Shaping a helical minibinder against the toxin RatA

The target is the bacterial ribosome association toxin RatA, or possibly one domain of it. Its sequence is MRFTITDELPHPLDLVFSTHRDKLEELVEYLPNVESAKTVKREEDGPVVRLENHWVGATSDVPGVVRPWIKAEMLSWIDYAEWDASTHTCRWRLELGVLPGAITAKGETKFREEDGETIADMVGEFVVHPERLPGVPTFVAKKAAPALEKFIVGLISPNLRKSNAAVVEYIDDNL

The site is largely nonpolar. One part is formed by Pro63, Val65, Val66 and Trp69. The other runs from a loop at Gly135 to Pro137 along a helical surface from Phe139 to Leu155, where small alanines lie among larger hydrophobic residues and two lysines.

The binder has 65 residues and two helices joined by a loop. It starts as EEEEEEEEEEELEEILKLLERLIKIAKPLQRFFKEHGSYSSDVVDDVEELIDTFEDLYDEVKRLL

This is the structural model for those sequences.
């Protein structure tokens, strides 16, 4: 399932871009659904910065009736992000703790400037691979895959918008 | 022949157990999203579609037994 998100951030392009790239751990304070986020690897190659970010979602939002079925790793994910300052583009890929290996989650965010403000254009894709769902017969998985993809996108899309809002709030408070 | 038929029935029964567990998780999860309005109504509808899918598959598999 492909999706698009466009947001306006009332700050200069380079400031928005570098804040997204470099201030992940500081941004967590502005992300109520996130328990922690940490950059565990940073590689620089000219204008390109490659990050490995480890995220843990807040457990307080997990329903009590579902909690016995939730393992700790299902609340976590890894973000592999490639930030290219020469094009103001981030290419990203997620490894989800829920259904590991069975979901392709990737996308691209392009940042551009209009009238002294920043426009963030994200295009993403979440695909459930029914043949990779562990412990689930393929015919069940194929039948459920469209609904599961919609559900995952519906859960994640608001959090992606919150990331842009967190950047705005961080800049307002600290820069 | 009888051994193959018994193995097929065991596989179908395990599928029914899986579908029952999925439905048992999905219904309380949907109720949670309805009651905690931080999620869009689209998420509630998406969980309903999953529940319907699992219930339909349950009925189909049960007819094979």
């Amino acid at each position: 399932m492909r999706f698009t998100i466009t947001d306006e951030l009332p700050h200069p392009l380079d400031l928005v871009f570098s804040t997204h790239r470099d201030k992940l751990e500081e941004l967590v304070e502005y992300l109520p659904n996130v328990e922690s986020a940490k950059t565990v690897k940073r590689e620089e190659d000219g204008p390109v910065v490659r990050l490995e970010n480890h995220w843990v979602g807040a457990t307080s939002d997990v329903p009590g009736v579902v909690r016995p079925w939730i393992k700790a790793e299902m609340l976590s994910w890894i973000d592999y992000a490639e930030w290219d300052a020469s094009t103001h583009t981030c290419r990203w890929r997620l490894e989800l703790g829920v259904l590991p290996g069975a979901i392709t989650a990737k996308g691209e965010t392009k940042f551009r400037e209009e009238d002294g403000e920043t426009i963030a254009d994200m295009v993403g894709e979440f695909v459930v691979h029914p043949e990779r769902l562990p412990g689930v017969p393929t015919f069940v998985a194929k039948k459920a895959a469209p609904a599961l993809e919609k559900f995952i996108v519906g859960l994640i899309s608001p959090n992606l918008r919150k990331s842009n809002a967190a950047v705005v709030e961080y800049i307002d408070d600290n820069l | 022949e009888e051994e193959e038929e018994e193995e097929e029935e065991e596989e179908l029964e395990e599928i029914l157990k899986l579908l029952e567990r999925l439905i048992k998780i999905a219904k309380p999860l949907q109720r949670f999203f309805k009651e905690h309005g931080s999620y869009s109504s689209d998420v509630v509808d998406d969980v309903e579609e999953l529940i319907d899918t699992f219930e339909d598959l349950y009925d189909e598999v049960k007819r094979l037994l």

All structures and effects on binding described here come from prediction, not from laboratory measurement. The starting design has no reliable position on the target, so its contacts are unknown.

The first trial makes the mutation F33R in the binder's first helix. Incorporating it is predicted to reduce affinity. The variant also lacks a dependable pose, so no contact explains the result, and the starting design is kept.

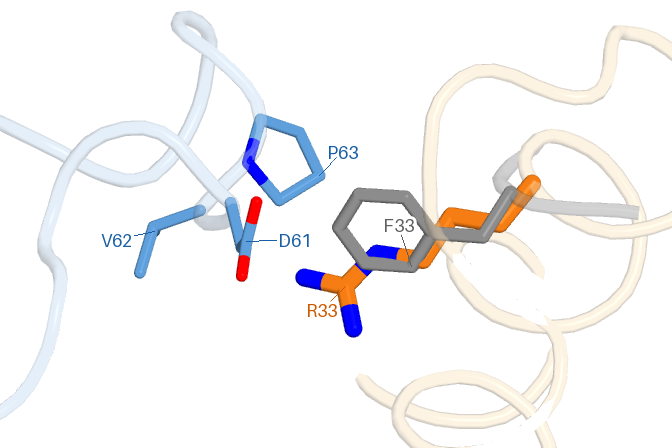
F33R near target Asp61, Val62 and Pro63, with the old binder overlaid on the new pose, the old side chain in gray, the new in orange and target residues in blue. The close-ups each come from a single predicted structure, whose polar contacts are dashed; the discussion ignores those that don't recur across predictions.

D46T/E49D/F54Y alters three positions in the second helix, none with known contacts. If the binder takes on these mutations, its engagement with the target will likely be impaired. Its placement stays uncertain, the three effects cannot be separated, and the set is dropped.

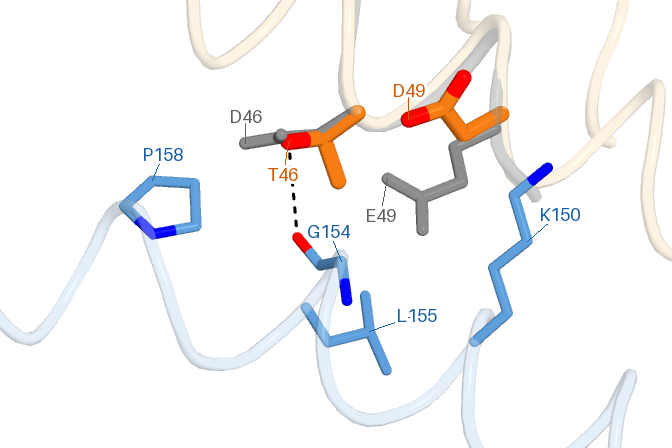
D46T/E49D near target Lys150, Gly154, Leu155 and Pro158, with the old binder overlaid on the new pose.

T53V replaces a threonine of the same helix, again without known contacts. Given this mutation, the binder is expected to bind better. A defined pose emerges, with Val53 against the target's Lys143 and Ala144. Exchanging a hydroxyl for a methyl probably suits the alanine and the hydrocarbon stem of the lysine. This becomes the best design so far.

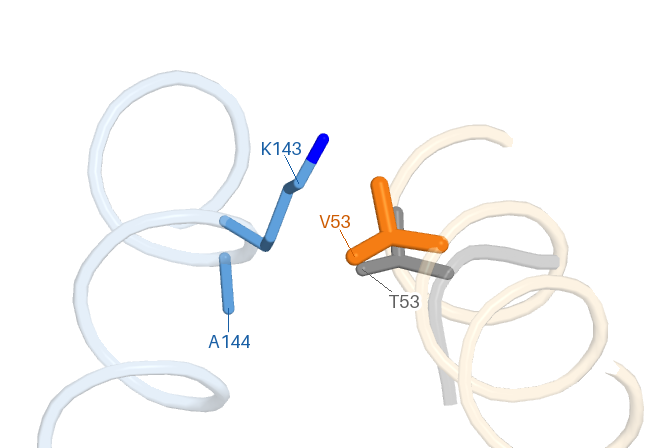
T53V with target Lys143 and Ala144.

I25V/F32Y/L50W/F54L changes both helices. Binder Ile25 rests on target Trp69, Phe32 on Pro63, Leu50 on Ala147, Leu148 and Phe151, and Phe54 on Ala144. For this variant, predicted affinity falls sharply relative to the best design so far. The pose is no longer reliable, and the mutations are discarded. Tryptophan may crowd the space that Leu50 fills, although any of the four could contribute.

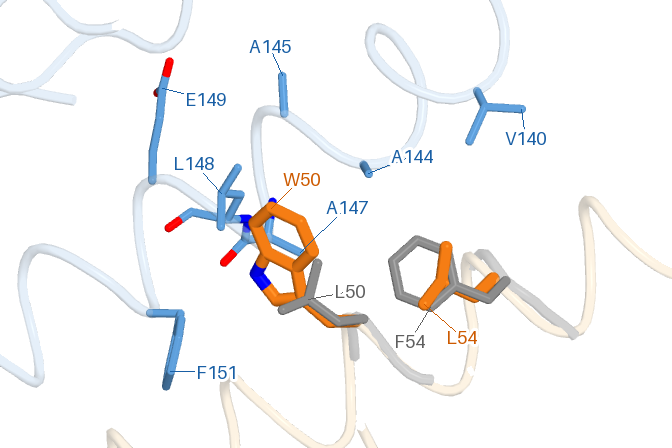
L50W/F54L overlaid on the earlier pose, near target Ala144, Ala147, Leu148 and Phe151.

In V43T/V47L/F54W, the outgoing Val43 touches target Phe151, Gly154 and Leu155, Val47 touches Phe151, and Phe54 touches Ala144. According to the structural model, the combination decreases binding. The variant cannot be placed with confidence and is set aside. Tryptophan might be too bulky beside Ala144, but its effect is not isolated.

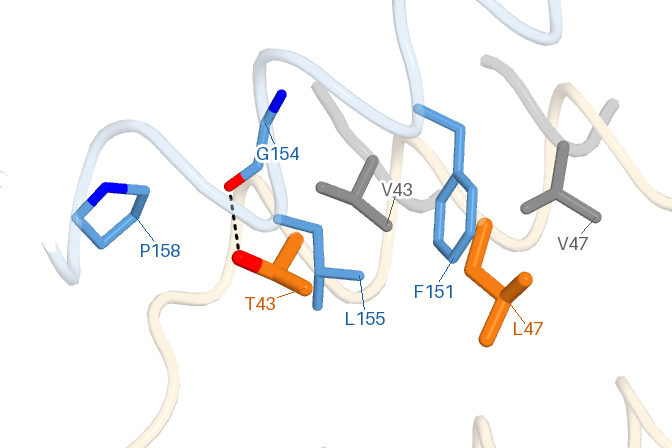
V43T/V47L with target Phe151, Gly154, Leu155 and Pro158.

L12N/F32Y pairs a binder position that has no persistent contact with the ring lying on target Pro63. Incorporating both is predicted to boost affinity. Asn12 stays free of the target, Tyr32 keeps the proline contact, and binder Leu29 now meets Val66. Aromatic rings pack well against proline, and tyrosine retains that ability. Either mutation could account for the gain, and both are carried forward.

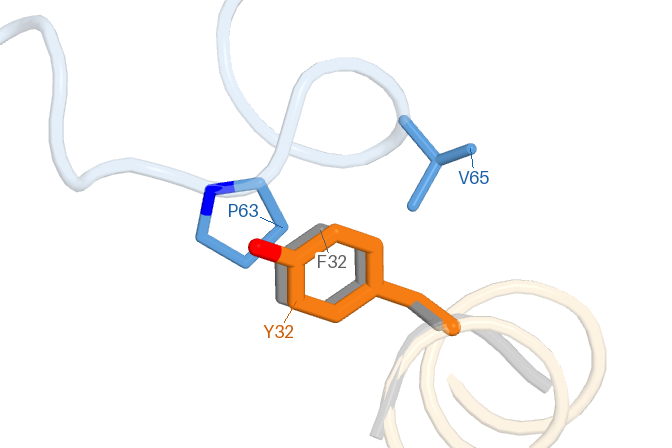
F32Y with target Pro63 and Val65.

L50W/L57Q replaces two binder leucines, Leu50 on target Ala147, Leu148 and Phe151, and Leu57 on Phe139, Val140 and Lys143. With these mutations, engagement will likely be severely impaired. No trustworthy pose remains, and the leucines are kept. Excess bulk at one hydrophobic patch and a polar amide at another are both plausible causes.

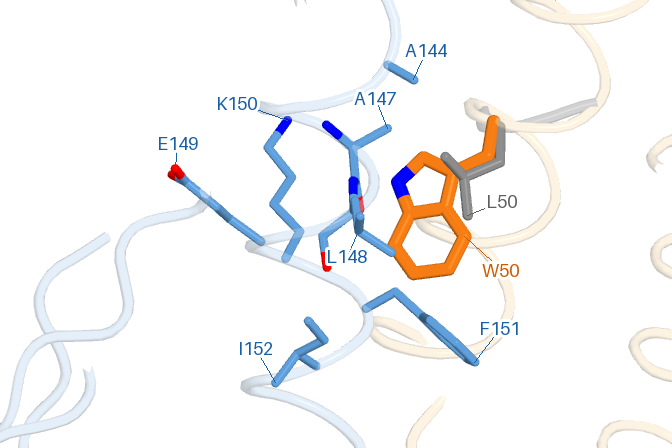
L50W overlaid on the earlier pose, near target Ala144, Ala147, Leu148 and Phe151.

A26H/F33M/D52N involves one contact residue, Phe33, which lies against target Phe151 and Leu155. Ala26 and Asp52 have no lasting contacts. The binder given this set will likely bind much worse. Its placement becomes uncertain, and the set is rejected. The methionine need not be responsible, since a large histidine in place of Ala26 could disturb the binder's own packing.

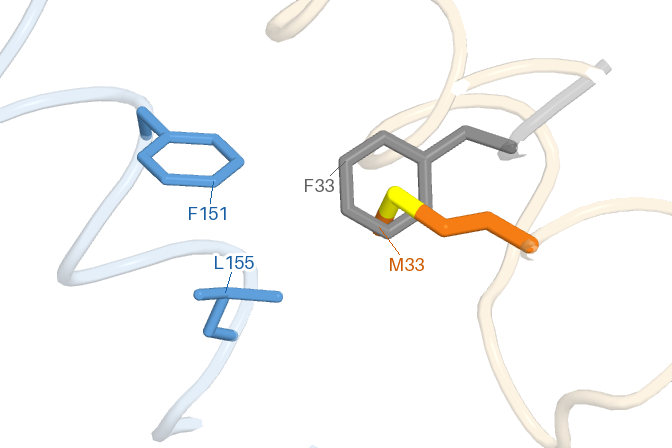
F33M with target Phe151 and Leu155.

V47L, now alone, lengthens a binder side chain that touches target Phe151. Predicted affinity rises relative to the best design so far. Leu47 holds the same partner, while binder Leu50 shifts from Phe151 toward Ala144. Leucine may cover the aromatic ring better, and it favors a helix more than valine does. The mutation is retained.

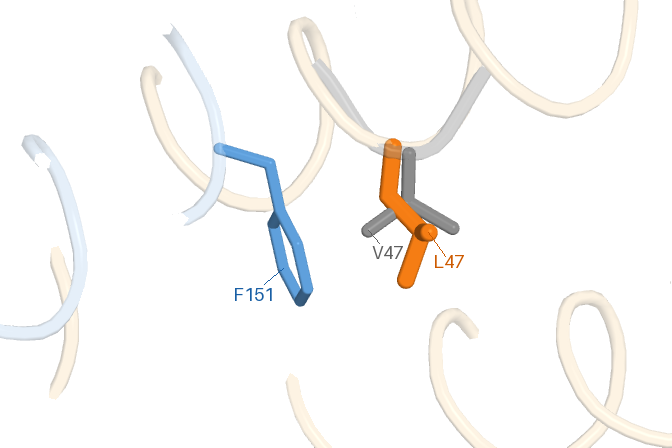
V47L with target Phe151.

V53L makes the same substitution at the valine facing target Lys143 and Ala144. According to the model, it greatly decreases binding. The defined pose is lost, so Val53 stays. Taken with the earlier threonine, this suggests a close approach that needs a side chain both nonpolar and compact.

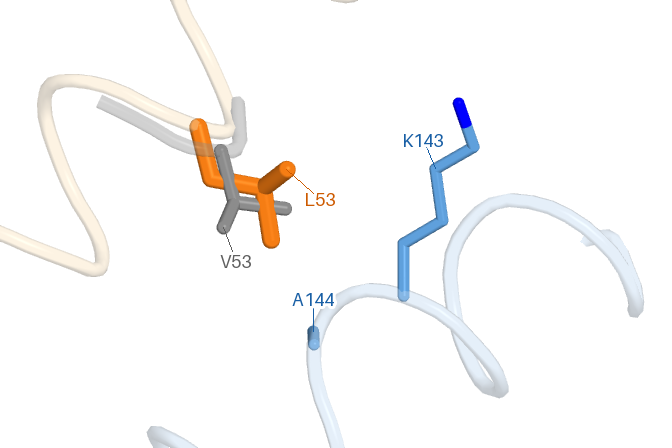
V53L with target Lys143 and Ala144.

F33L/Y39L/L50M exchanges Phe33 on target Phe151 and Leu155, the loop residue Tyr39 on Leu155, and Leu50 on Ala144, Ala147 and Leu148. Incorporating the three is predicted to reduce affinity greatly. The variant has no dependable pose and is abandoned. All the replacements are hydrophobic, which suggests that shape matters as well as nonpolar character.

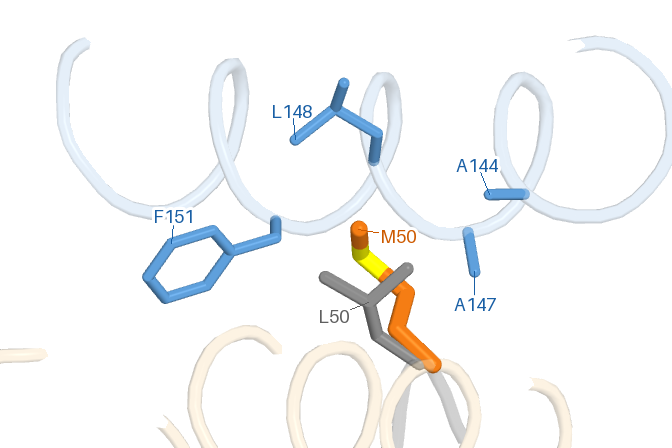
L50M overlaid on the earlier pose, near target Ala144, Ala147, Leu148 and Phe151.

L18K places a charge in the first helix, where leucine packs against target Val136 and Pro137. If the binder takes it on, engagement will likely be impaired. Lys18 touches Gly135 and forms a hydrogen bond to its backbone, but gives up both earlier contacts. The bond apparently does not repay the lost hydrophobic packing, and Leu18 is kept.

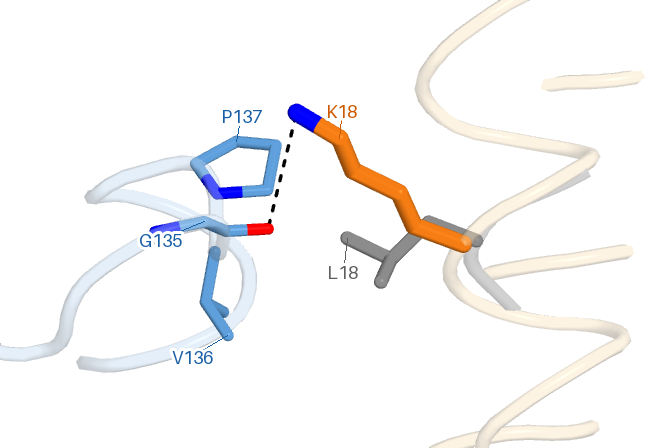
L18K with target Gly135, Val136 and Pro137.

Y39L/L50Q returns to the tyrosine on target Leu155 and the leucine on Ala144, Ala147 and Leu148. Given this pair, the binder will likely bind far worse. It loses its reliable placement, and neither mutation is adopted. A glutamine amide would find few partners on this nonpolar patch, though the missing tyrosine ring may also matter.

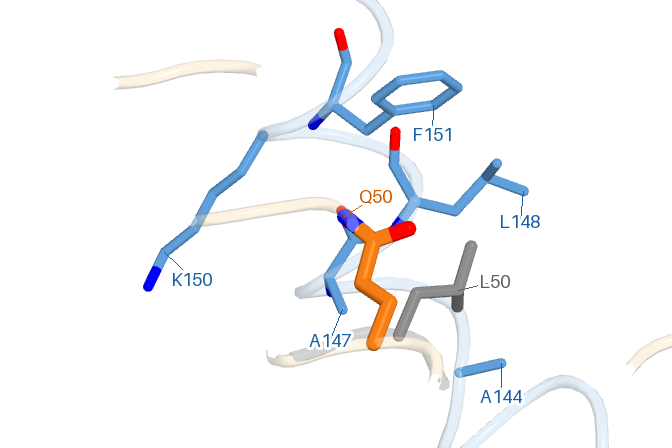
L50Q overlaid on the earlier pose, near target Ala144, Ala147, Leu148 and Phe151.

L19K/V43A/L47N replaces Leu19, which only grazes target Val140, along with Val43 on Phe151, Gly154 and Leu155, and Leu47 on Phe151. Predicted affinity falls steeply. The pose becomes uncertain, and the set is dropped. Shrinking one neighbor of Phe151 and making another polar probably weakens the packing around it, while Lys19 may add its own cost.

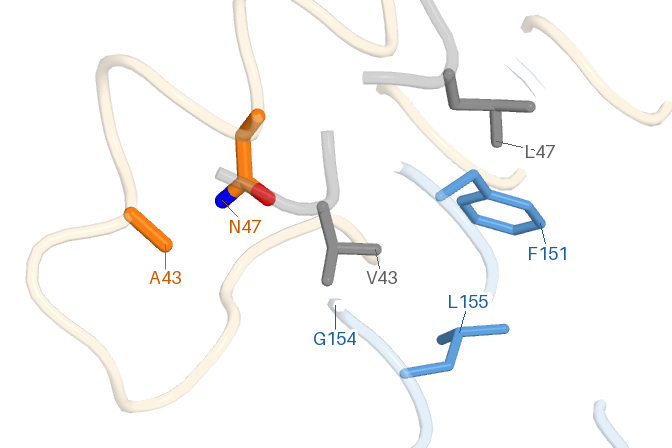
V43A/L47N overlaid on the earlier pose, near target Phe151, Gly154 and Leu155.

In I15T/E20A/R21K/V43T, the outgoing Ile15 touches target Pro137 and Phe139, and Val43 touches Phe151, Gly154 and Leu155. Glu20 and Arg21 make no consistent contact. According to the model, the set increases binding. Thr15 keeps both partners, Ala20 stays clear, and Lys21 reaches Trp69. Thr43 retains only Phe151, and binder Leu50 leaves Ala144. Lysine lying against the tryptophan ring may offset these losses, but no single mutation can be credited. All four are carried forward.

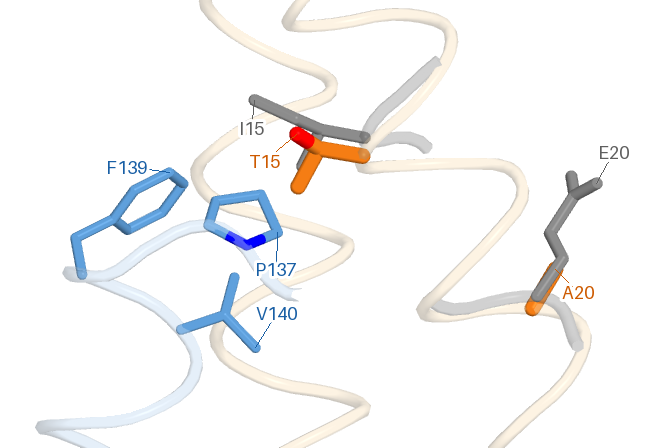
I15T/E20A with target Pro137, Phe139 and Val140.

F33M/H36S/E55V changes the phenylalanine on target Phe151 and Leu155, plus two binder residues without stable contacts. Incorporating these mutations is predicted to boost affinity, and they are kept. Met33 touches Phe151 only, Ser36 and Val55 make no steady contact, and binder Thr43 regains Gly154. The contacts do not clearly explain the gain, but they show that position 33 can do without a ring in this setting.

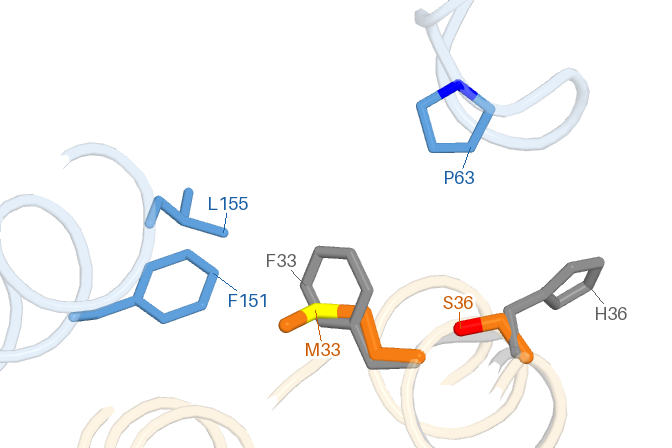
F33M/H36S with target Pro63, Phe151 and Leu155.

This last variant is the best overall. It has a confidently modelled interface and is predicted to bind far better than the start. Its sequence is EEEEEEEEEEENEETLKLLAKLIKIAKPLQRYMKESGSYSSDTVDDLEELIDVFVDLYDEVKRLL

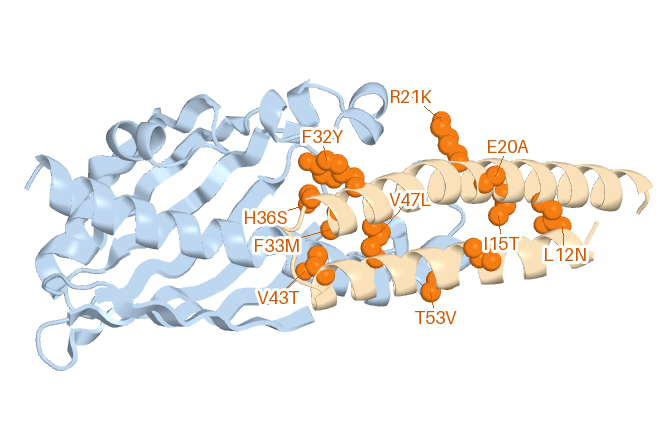
The final complex, with the target in pale blue, the binder in pale orange and side chains that differ from the start as orange spheres.

The predictions favor a binder whose second helix lays closely fitted nonpolar side chains along the target's Phe139 to Leu155 surface. The clearest preferences, each tested alone, are compact Val53 against Lys143 and Ala144, and Leu47 against Phe151. Leu50 covers Ala147 and Leu148, while Leu57 and Val61 meet Phe139. Binder Met33, Thr43 and Asp46 also surround Phe151, loop residue Tyr39 rests on Leu155, and Glu49 forms a salt bridge with target Lys150.

In the first helix, the predictions favor hydrophobic Leu18 at the target's Val136 loop, with Thr15 on Pro137 and Phe139. Binder Lys21 and Ile25 cover Trp69, and Pro28, Leu29 and aromatic Tyr32 lie over Pro63, Val65 and Val66.

The models argue against a longer or more polar side chain at binder position 53, and against lysine at 18 or arginine at 33. Every variant replacing Tyr39, Leu50, Phe54 or Leu57 also fares worse, although always alongside other mutations, so keeping those residues is a precaution and not a demonstrated requirement.